# Side-chain changes at the interface of a minibinder with tetratricopeptide repeat protein 32

The target is tetratricopeptide repeat protein 32.

Target sequence: MEQDILQIFEHANFEFDKHNHKQAEELYTKFISCCLRSRECESNVVATAYNNRGQIKYLRVDFYEAIEDYSSAVEADSLFEIAFYNRGLIHYRLGFFDDAKRDFQQALRLNPDFKDAKESLQQTLLDQQQKINRGY

Starting minibinder: MTVEELRRELRALYKRLFAAVMEKHPPLSAPESSEWYHVYDMIEHNDDPEDLEELLAELRAQEAAQD

Predicted structure:
Amino acid sequence: MEQDILQIFEHANFEFDKHNHKQAEELYTKFISCCLRSRECESNVVATAYNNRGQIKYLRVDFYEAIEDYSSAVEADSLFEIAFYNRGLIHYRLGFFDDAKRDFQQALRLNPDFKDAKESLQQTLLDQQQKINRGY
Amino acid sequence: MTVEELRRELRALYKRLFAAVMEKHPPLSAPESSEWYHVYDMIEHNDDPEDLEELLAELRAQEAAQD
């Protein structure tokens, strides 16, 4: 990966860690654009950029836009259990319990010790059952 | 207020409250965000203006209590 491209990613992470979400989103968008043009970027780094941009959108309650970025993250790196977990959280928040279960189960398949994914799967099953029992 | 007007105001307030909670934290797990799911579901799917007015008053009180 070219050093200038890597520096964009590192700058985006710095801004993200400082909660400068507008700047971080712009920098992740620039980084991803550079990666798609050059095809020099490692898939796990591209997946991380998508995931982090998705988290910025999630915090704004832009749930469908966040799903798009998390989906791009798992397409870039299908072993990225964090992105499956994060997408599962959005599906849960939207009440798409079957989609949330599938994402949490995939995260657990990739990392059986993923405590938050396990707890989130359990909560999803509970809320799904409560909805069925009430006859929504 | 109409349901549409209430929903618009509730969405804006929900975004502010959620952003304030999440600024310091990674995404919350489903157990940690279960209340936020129930509030979101009510905002988007409850068409009773009295329920939405009550929710609006509750969320405004929560915002007033924030630092």

All structures and outcomes here are computed, with each variant judged by a score of its predicted interface and none by experiment.

## The helices and their connecting loop

The first variant changes phenylalanine 18 to leucine in the binder's first helix, and predicted binding is essentially unchanged. Phe18 lies against the target's Tyr58, Val61 and Arg93, whereas the smaller leucine keeps only Val61. Among other adjustments, the binder's Met22 takes up contact with Tyr58, which may offset the loss of the ring. The starting design remains the parent, the best design so far and the basis for the next change.

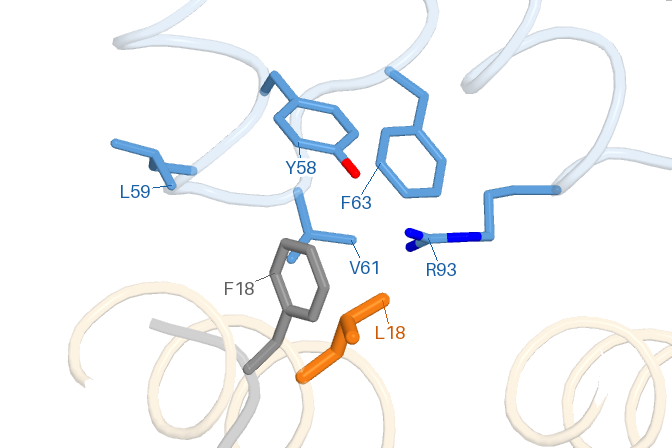
Phenylalanine 18 to leucine, with the old side chain in gray, the new one in orange and target residues, including Tyr58, Val61 and Arg93, in blue. These views use one predicted model apiece and draw its polar contacts as dashes; the text goes by what most predictions agree on, which may be fewer bonds.

Changing proline 27 to phenylalanine, in the connecting loop, is predicted to diminish binding. Pro27 rests against Gln55 and Tyr58 on a target helix, and the variant cannot be placed on the target with confidence. Proline restricts the backbone and offers a compact nonpolar surface, either of which may matter here.

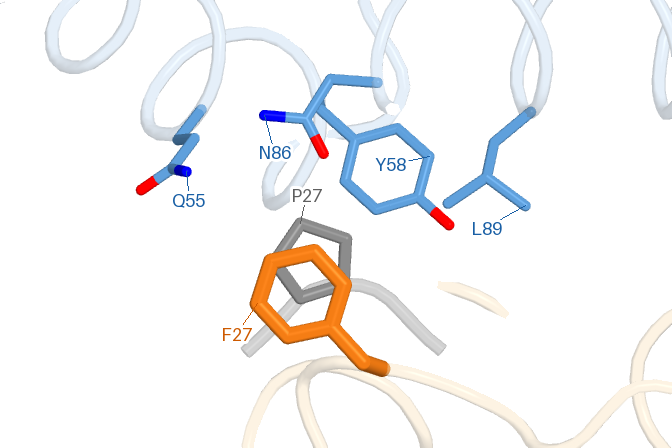
Proline 27 to phenylalanine, with the target's Gln55, Tyr58, Asn86 and Leu89.

A change of serine 34 to glutamine, at the start of the second helix, also ranks lower. The serine only grazes the target's Tyr92, Gln123 and Asp127. A longer side chain might crowd them, but the model offers no reliable arrangement in which to check this.

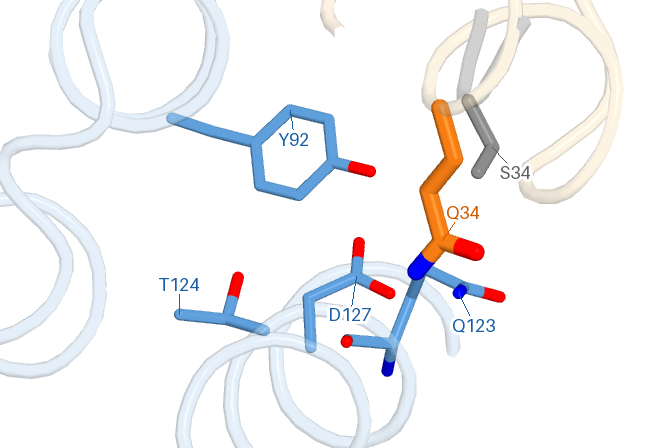
Serine 34 to glutamine, laid onto the parent's pose beside the target's Tyr92, Gln123 and Asp127.

With the change of methionine 22 to leucine, in the first helix, predicted binding is improved. Methionine contacts the target's Leu59, while leucine meets both Leu59 and Tyr58. The branched, less flexible side chain plausibly fits this hydrophobic patch more snugly. Elsewhere, the binder's Phe18 gives up its contact with Tyr58, and its Tyr37 gains one with the target's Gly95. This variant becomes the parent.

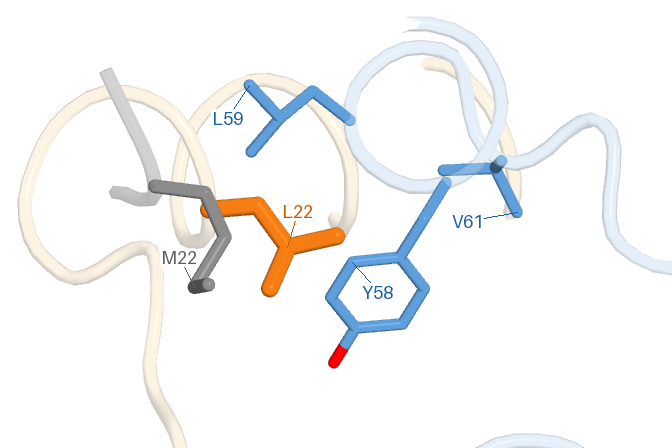
Methionine 22 to leucine, with the target's Tyr58, Leu59 and Val61.

## The loop and the helical faces beside it

A variant combining two loop changes, leucine 28 to phenylalanine and serine 33 to phenylalanine, is far inferior by the score. In the parent, Leu28 lightly touches the target's Tyr58, Tyr85, Leu89 and Arg93, and the binder's Ser33 hydrogen-bonds to that same arginine. Two aromatic rings may be more than the loop can accommodate, although the variant's placement is uncertain and neither change can be blamed alone.

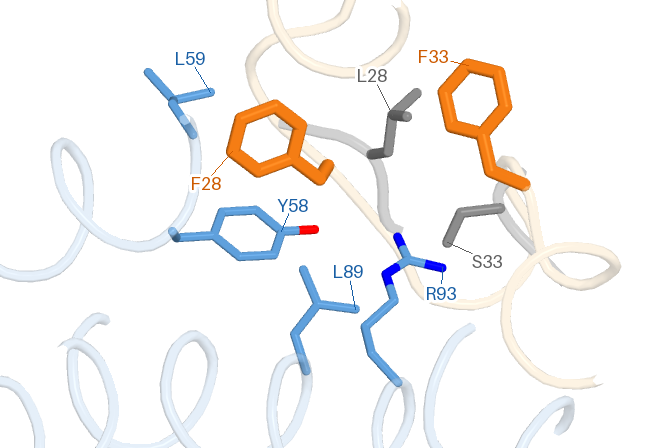
Leucine 28 and serine 33, each changed to phenylalanine, with the target's Tyr58, Leu89 and Arg93.

Changing alanine 30 to histidine, in the middle of the loop, makes the design much less likely to bind, by the model. Ala30 nestles among the target's Tyr92, Ser120 and Gln123, with a backbone hydrogen bond to Ser120. The variant yields no trustworthy complex, and the likely reason is that an imidazole ring cannot fit a space suited to a methyl group.

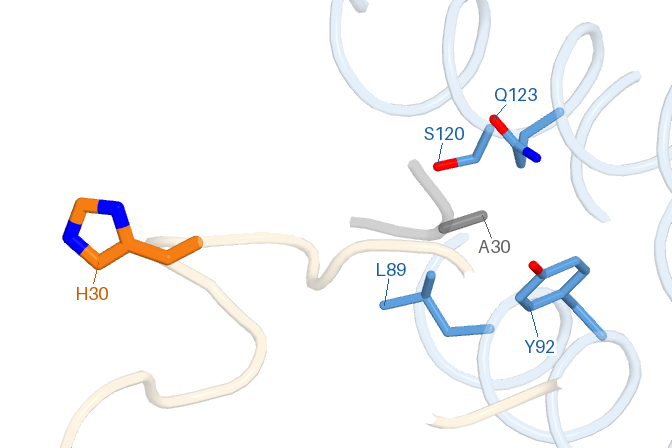
Alanine 30 to histidine, laid onto the parent's pose among the target's Tyr92, Ser120 and Gln123.

Together, alanine 19 to tyrosine in the first helix and histidine 38 to arginine in the second rank far lower than the parent. Ala19 sits at the edge of the target's Leu59 and Val61, while the binder's His38 hydrogen-bonds to the target's Asp127. Arginine could in principle pair with that aspartate, but both changes add bulk. Without a dependable structure, the cause of the decline remains unresolved.

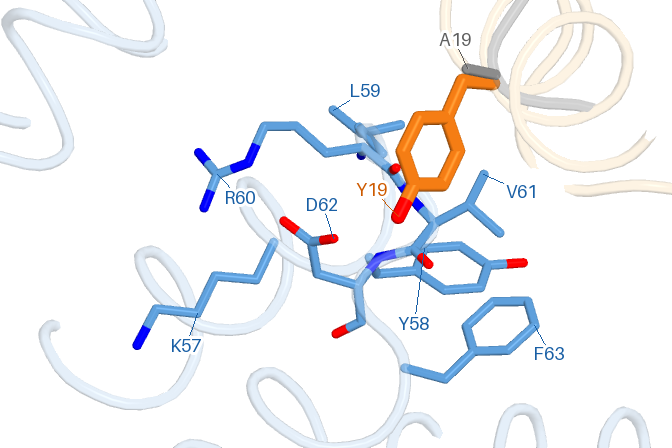
Alanine 19 to tyrosine, laid onto the parent's pose near the target's Leu59, Arg60 and Val61.

Predicted binding is sharply reduced by the single loop change of leucine 28 to lysine. The leucine's glancing contacts are with the target's Tyr58, Tyr85, Leu89 and Arg93, and the model cannot settle on a position for the lysine variant. A positive charge may be poorly suited to nonpolar surroundings beside an arginine, or the loop may depend on leucine's particular shape.

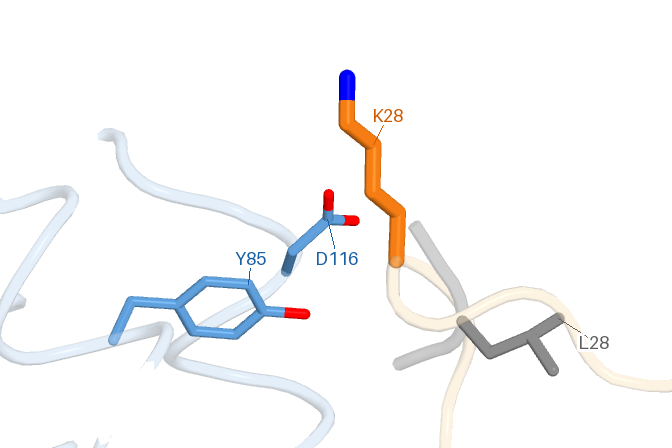
Leucine 28 to lysine, with the target's Tyr85 and Asp116.

Pairing alanine 30 to leucine with tyrosine 37 to glutamine is predicted to diminish binding greatly. From the second helix, Tyr37 lies across the target's Tyr92, Gly95, Phe97 and Asp127 and hydrogen-bonds to its Arg134. Glutamine lacks that broad aromatic face, while leucine enlarges the binder residue beside the target's Ser120. Either could account for the loss, since the variant's own contacts cannot be read reliably.

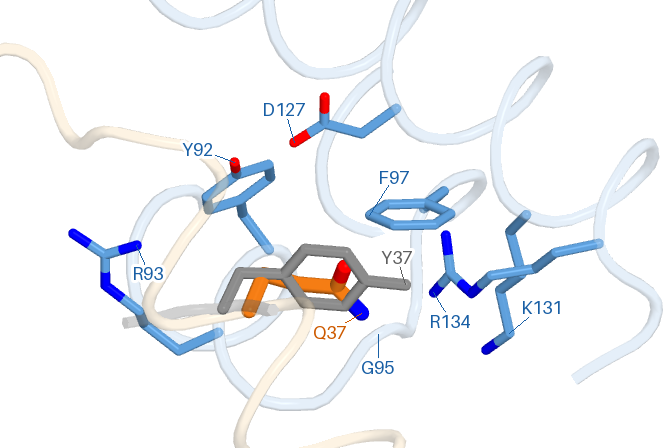
Tyrosine 37 to glutamine, with the target's Tyr92, Phe97, Asp127 and Arg134.

## The loop backbone and its ends

The variant that changes serine 33 to glycine in the loop and glutamate 35 to tyrosine in the second helix ranks far higher. The contacts do not explain this. Ser33 hydrogen-bonds to the target's Arg93, which glycine merely brushes, and neither residue at binder position 35 touches the target consistently. Glycine may allow a more favorable turn into the helix, or tyrosine may alter the helix itself, but their contributions cannot be separated. Both changes join Leu22 in the new parent.

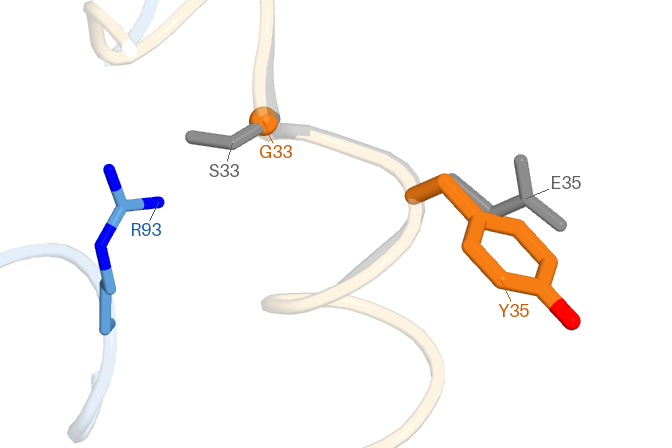
Serine 33 to glycine and glutamate 35 to tyrosine, with the target's Arg93.

Against this parent, changing leucine 28 to isoleucine is far inferior by the score. Both residues hydrogen-bond through the backbone to the target's Arg93, so the contacts give no clear reason. Isoleucine branches closer to the main chain, which could strain the loop even though size and hydrophobicity are preserved.

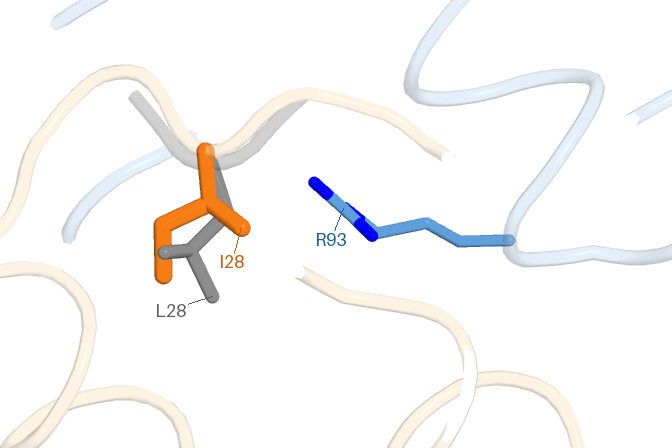
Leucine 28 to isoleucine, beside the target's Arg93.

Near the start of the loop, changing proline 26 to glycine is predicted to boost binding. Each residue makes only marginal contact with the target's Leu59, and no new interaction accounts for the gain. One possibility is that a freer backbone lets the neighboring loop residues settle more easily. Gly26 is carried forward in the parent.

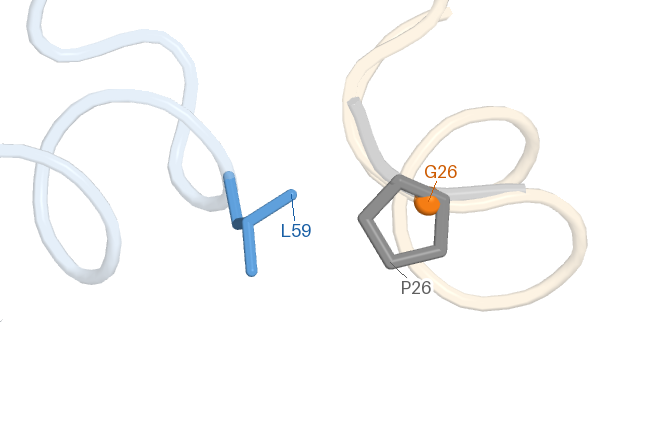
Proline 26 to glycine, beside the target's Leu59.

A change of alanine 30 to serine ranks far lower. Serine preserves the contacts with the target's Tyr92, Ser120 and Gln123, keeps the backbone hydrogen bond to Ser120 and even adds a side-chain bond to it. The contacts alone would therefore not suggest a loss. The hydroxyl may crowd the site, or cost more to strip of water than its hydrogen bond returns.

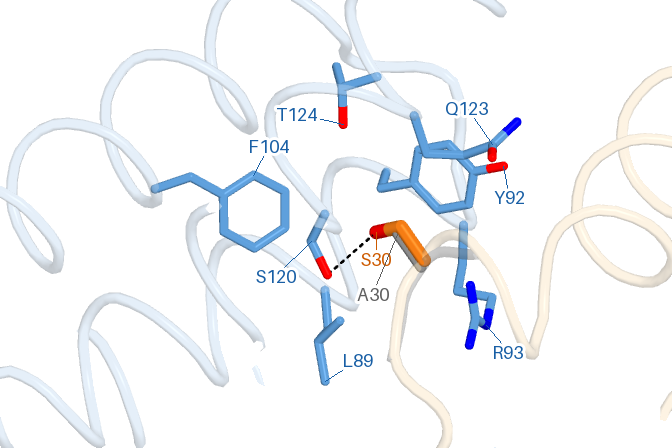
Alanine 30 to serine, among the target's Tyr92, Ser120 and Gln123.

When serine 29 to phenylalanine accompanies alanine 30 to leucine, predicted binding is greatly reduced. Phe29 retains serine's backbone hydrogen bond to the target's Arg93. Leu30 still meets the target's Tyr92 and Ser120, but loses Gln123 and the backbone bond to Ser120. Nearby, the binder's Leu28 loses its bond to Arg93, and its Pro31 leaves the target's Glu119 and Ser120. New contacts with the target's Tyr85 and Asp127 apparently do not compensate. The pattern suggests a displaced loop, though either change could contribute.

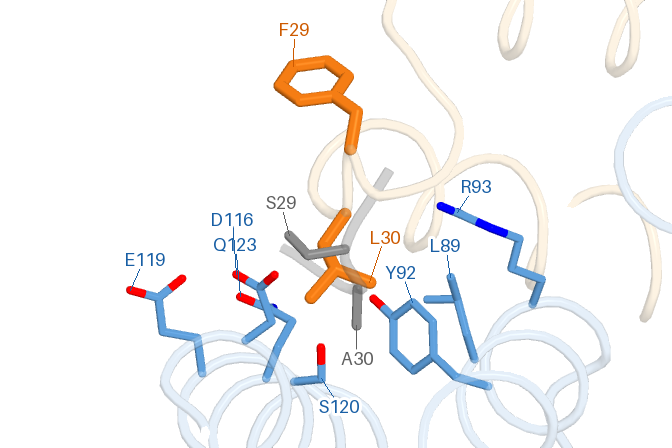
Serine 29 to phenylalanine and alanine 30 to leucine, with the target's Tyr92, Arg93, Glu119 and Ser120.

By the model, changing proline 27 to isoleucine leaves the design much less likely to bind. Pro27 both presses against the target's Tyr58 and hydrogen-bonds to it through the backbone, whereas isoleucine makes no lasting contact with the target. Taken with the phenylalanine variant, this suggests that the position needs proline's geometry and that hydrophobicity alone is insufficient.

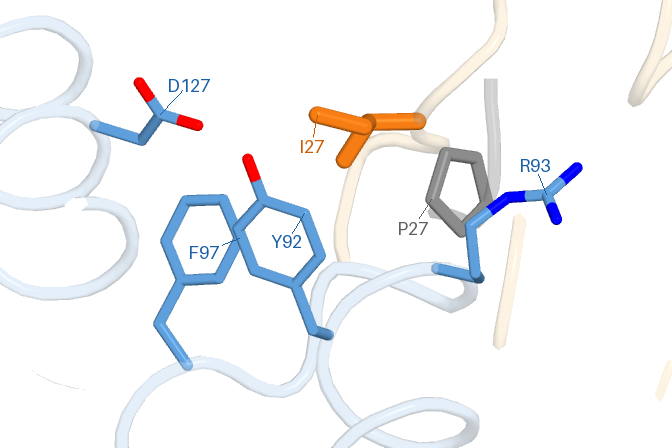
Proline 27 to isoleucine, with the parent binder laid onto the variant's pose and the target's Tyr92, Arg93, Phe97 and Asp127 drawn.

Changing alanine 30 to methionine is predicted to diminish binding severely. Methionine still touches the target's Tyr92, Ser120 and Gln123, but the backbone hydrogen bond to Ser120 disappears. The binder's Pro31 also loses the target's Glu119, Ser120 and Gln123. Even a flexible side chain seems to lift this stretch of loop away when it exceeds the available space.

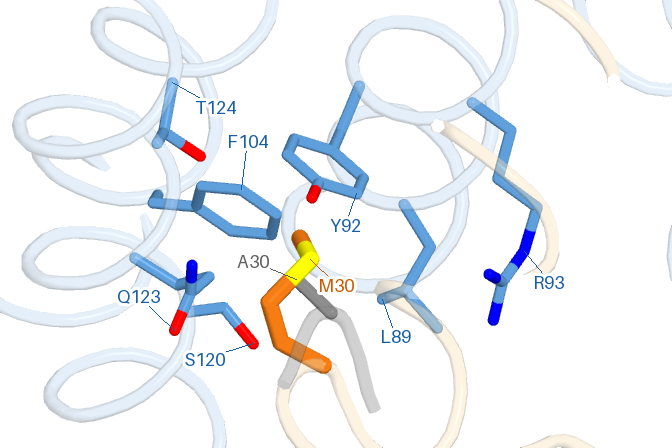
Alanine 30 to methionine, with the target's Leu89, Tyr92, Ser120 and Gln123.

## The hydrophobic contacts of the two helices

In the first helix, a change of leucine 22 to histidine ranks far below the parent. Histidine maintains contact with the target's Tyr58 and Leu59 and adds a hydrogen bond to Tyr58. The binder's Phe18 and Pro27 gain contacts too, but its Lys15 loses a salt bridge to the target's Asp62. That loss, together with a polar ring on a hydrophobic patch, may outweigh the additions.

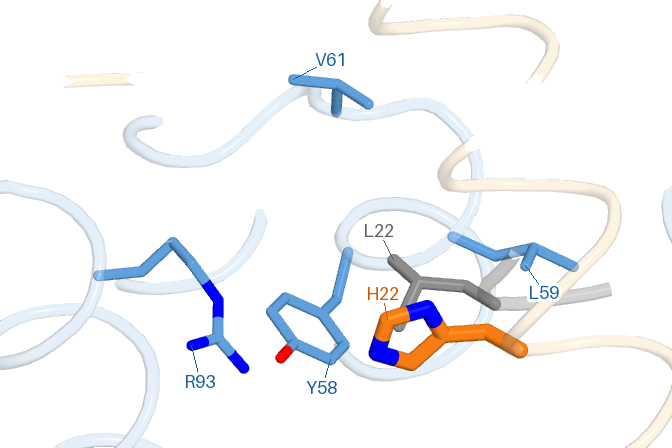
Leucine 22 to histidine, with the target's Tyr58, Leu59 and Val61.

Returning glycine 33 to serine while changing tyrosine 37 to tryptophan gives a design that is inferior by the score. Ser33 hydrogen-bonds to the target's Arg93 through both backbone and side chain, while the binder's Leu28 loses its bond to that residue. On the target, Trp37 keeps Tyr92, Phe97 and Asp127 and reaches Arg93 and Lys131, but gives up Gly95 and the hydrogen bond to Arg134. The binder's Asp41 gains a salt bridge to Lys131. The lost interactions may be worth more than their replacements, but neither change is tested alone.

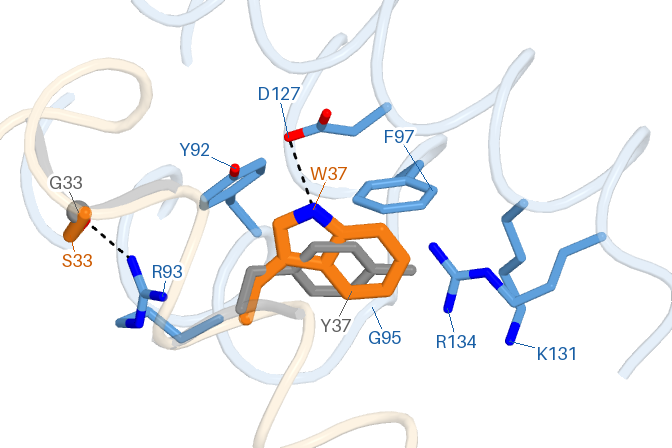
Glycine 33 to serine and tyrosine 37 to tryptophan, with the target's Tyr92, Arg93, Phe97, Lys131 and Arg134.

With phenylalanine 18 to tryptophan and tyrosine 37 to glutamine combined, predicted binding is strongly reduced. Trp18 stays on the target's Val61 and Arg93 but exchanges Phe63 for Tyr58. Gln37 retains the target's Tyr92 and Phe97 while losing Gly95, Asp127 and the hydrogen bond to Arg134. The loop also loosens: Pro27 no longer lies against the target's Tyr58, and Leu28 loses its backbone bond to the target's Arg93. Both variants containing Gln37 rank far lower, which hints that the tyrosine matters, although each carries a second change.

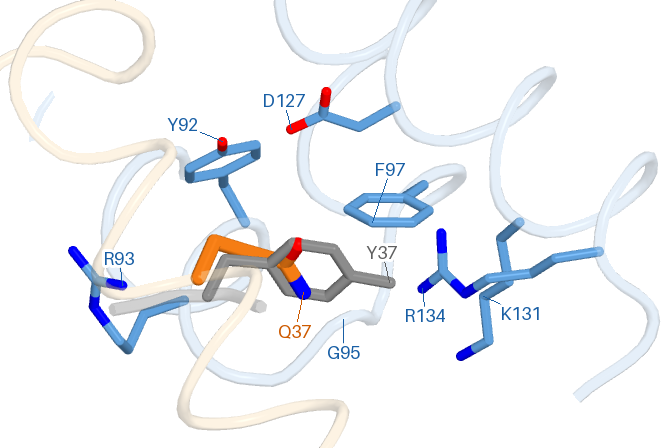
Tyrosine 37 to glutamine, among the target's Tyr92, Gly95, Phe97, Asp127 and Arg134.

## The interface as a whole

The best design of the series carries methionine 22 to leucine, proline 26 to glycine, serine 33 to glycine and glutamate 35 to tyrosine. It ranks far higher than the starting design, and its interface is predicted with confidence.

Final sequence: MTVEELRRELRALYKRLFAAVLEKHGPLSAPEGSYWYHVYDMIEHNDDPEDLEELLAELRAQEAAQD

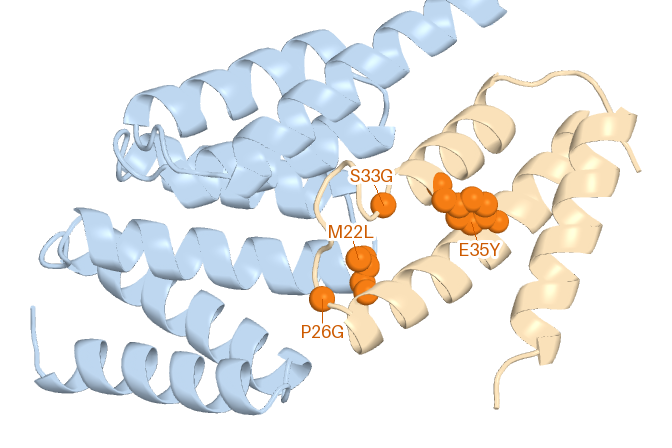
The whole final complex, with the target in pale blue, the binder in pale orange and the side chains that differ from the start as orange spheres.

The predictions favor a binder with a closely fitted loop between two supporting helices. In the loop they favor proline at 27 against the target's Tyr58, leucine at 28, and backbone hydrogen bonds from positions 28 and 29 to the target's Arg93. Position 30 is best kept small and nonpolar, with alanine letting it and the binder's Pro31 lie close to the target's Ser120 and Gln123. At the loop's ends, the model prefers glycine at 26, the pair of Gly33 and Tyr35, and serine over glutamine at 34.

On the first helix, the predictions favor nonpolar side chains: leucine at 22 for the target's Tyr58 and Leu59, and phenylalanine at 18 for its Val61 and Phe63, although leucine at 18 ranks about equally in the starting design. On the second, they favor designs that keep Tyr37, whose ring meets the target's Tyr92 and Phe97 and whose hydroxyl can reach its Arg134. The binder's Tyr14 and Tyr40 add contacts with the target's Phe63 and Leu94, and its Lys15, His38 and Asp41 pair with the target's Asp62, Asp127 and Arg134, respectively, though none of these binder residues is varied alone.

The changes to avoid, by these predictions, are enlarging Ala30, replacing Pro27 or Leu28, and placing a polar ring at position 22. An extra hydrogen bond is no assurance of better predicted binding on this target, where the fit of the loop appears to count for more.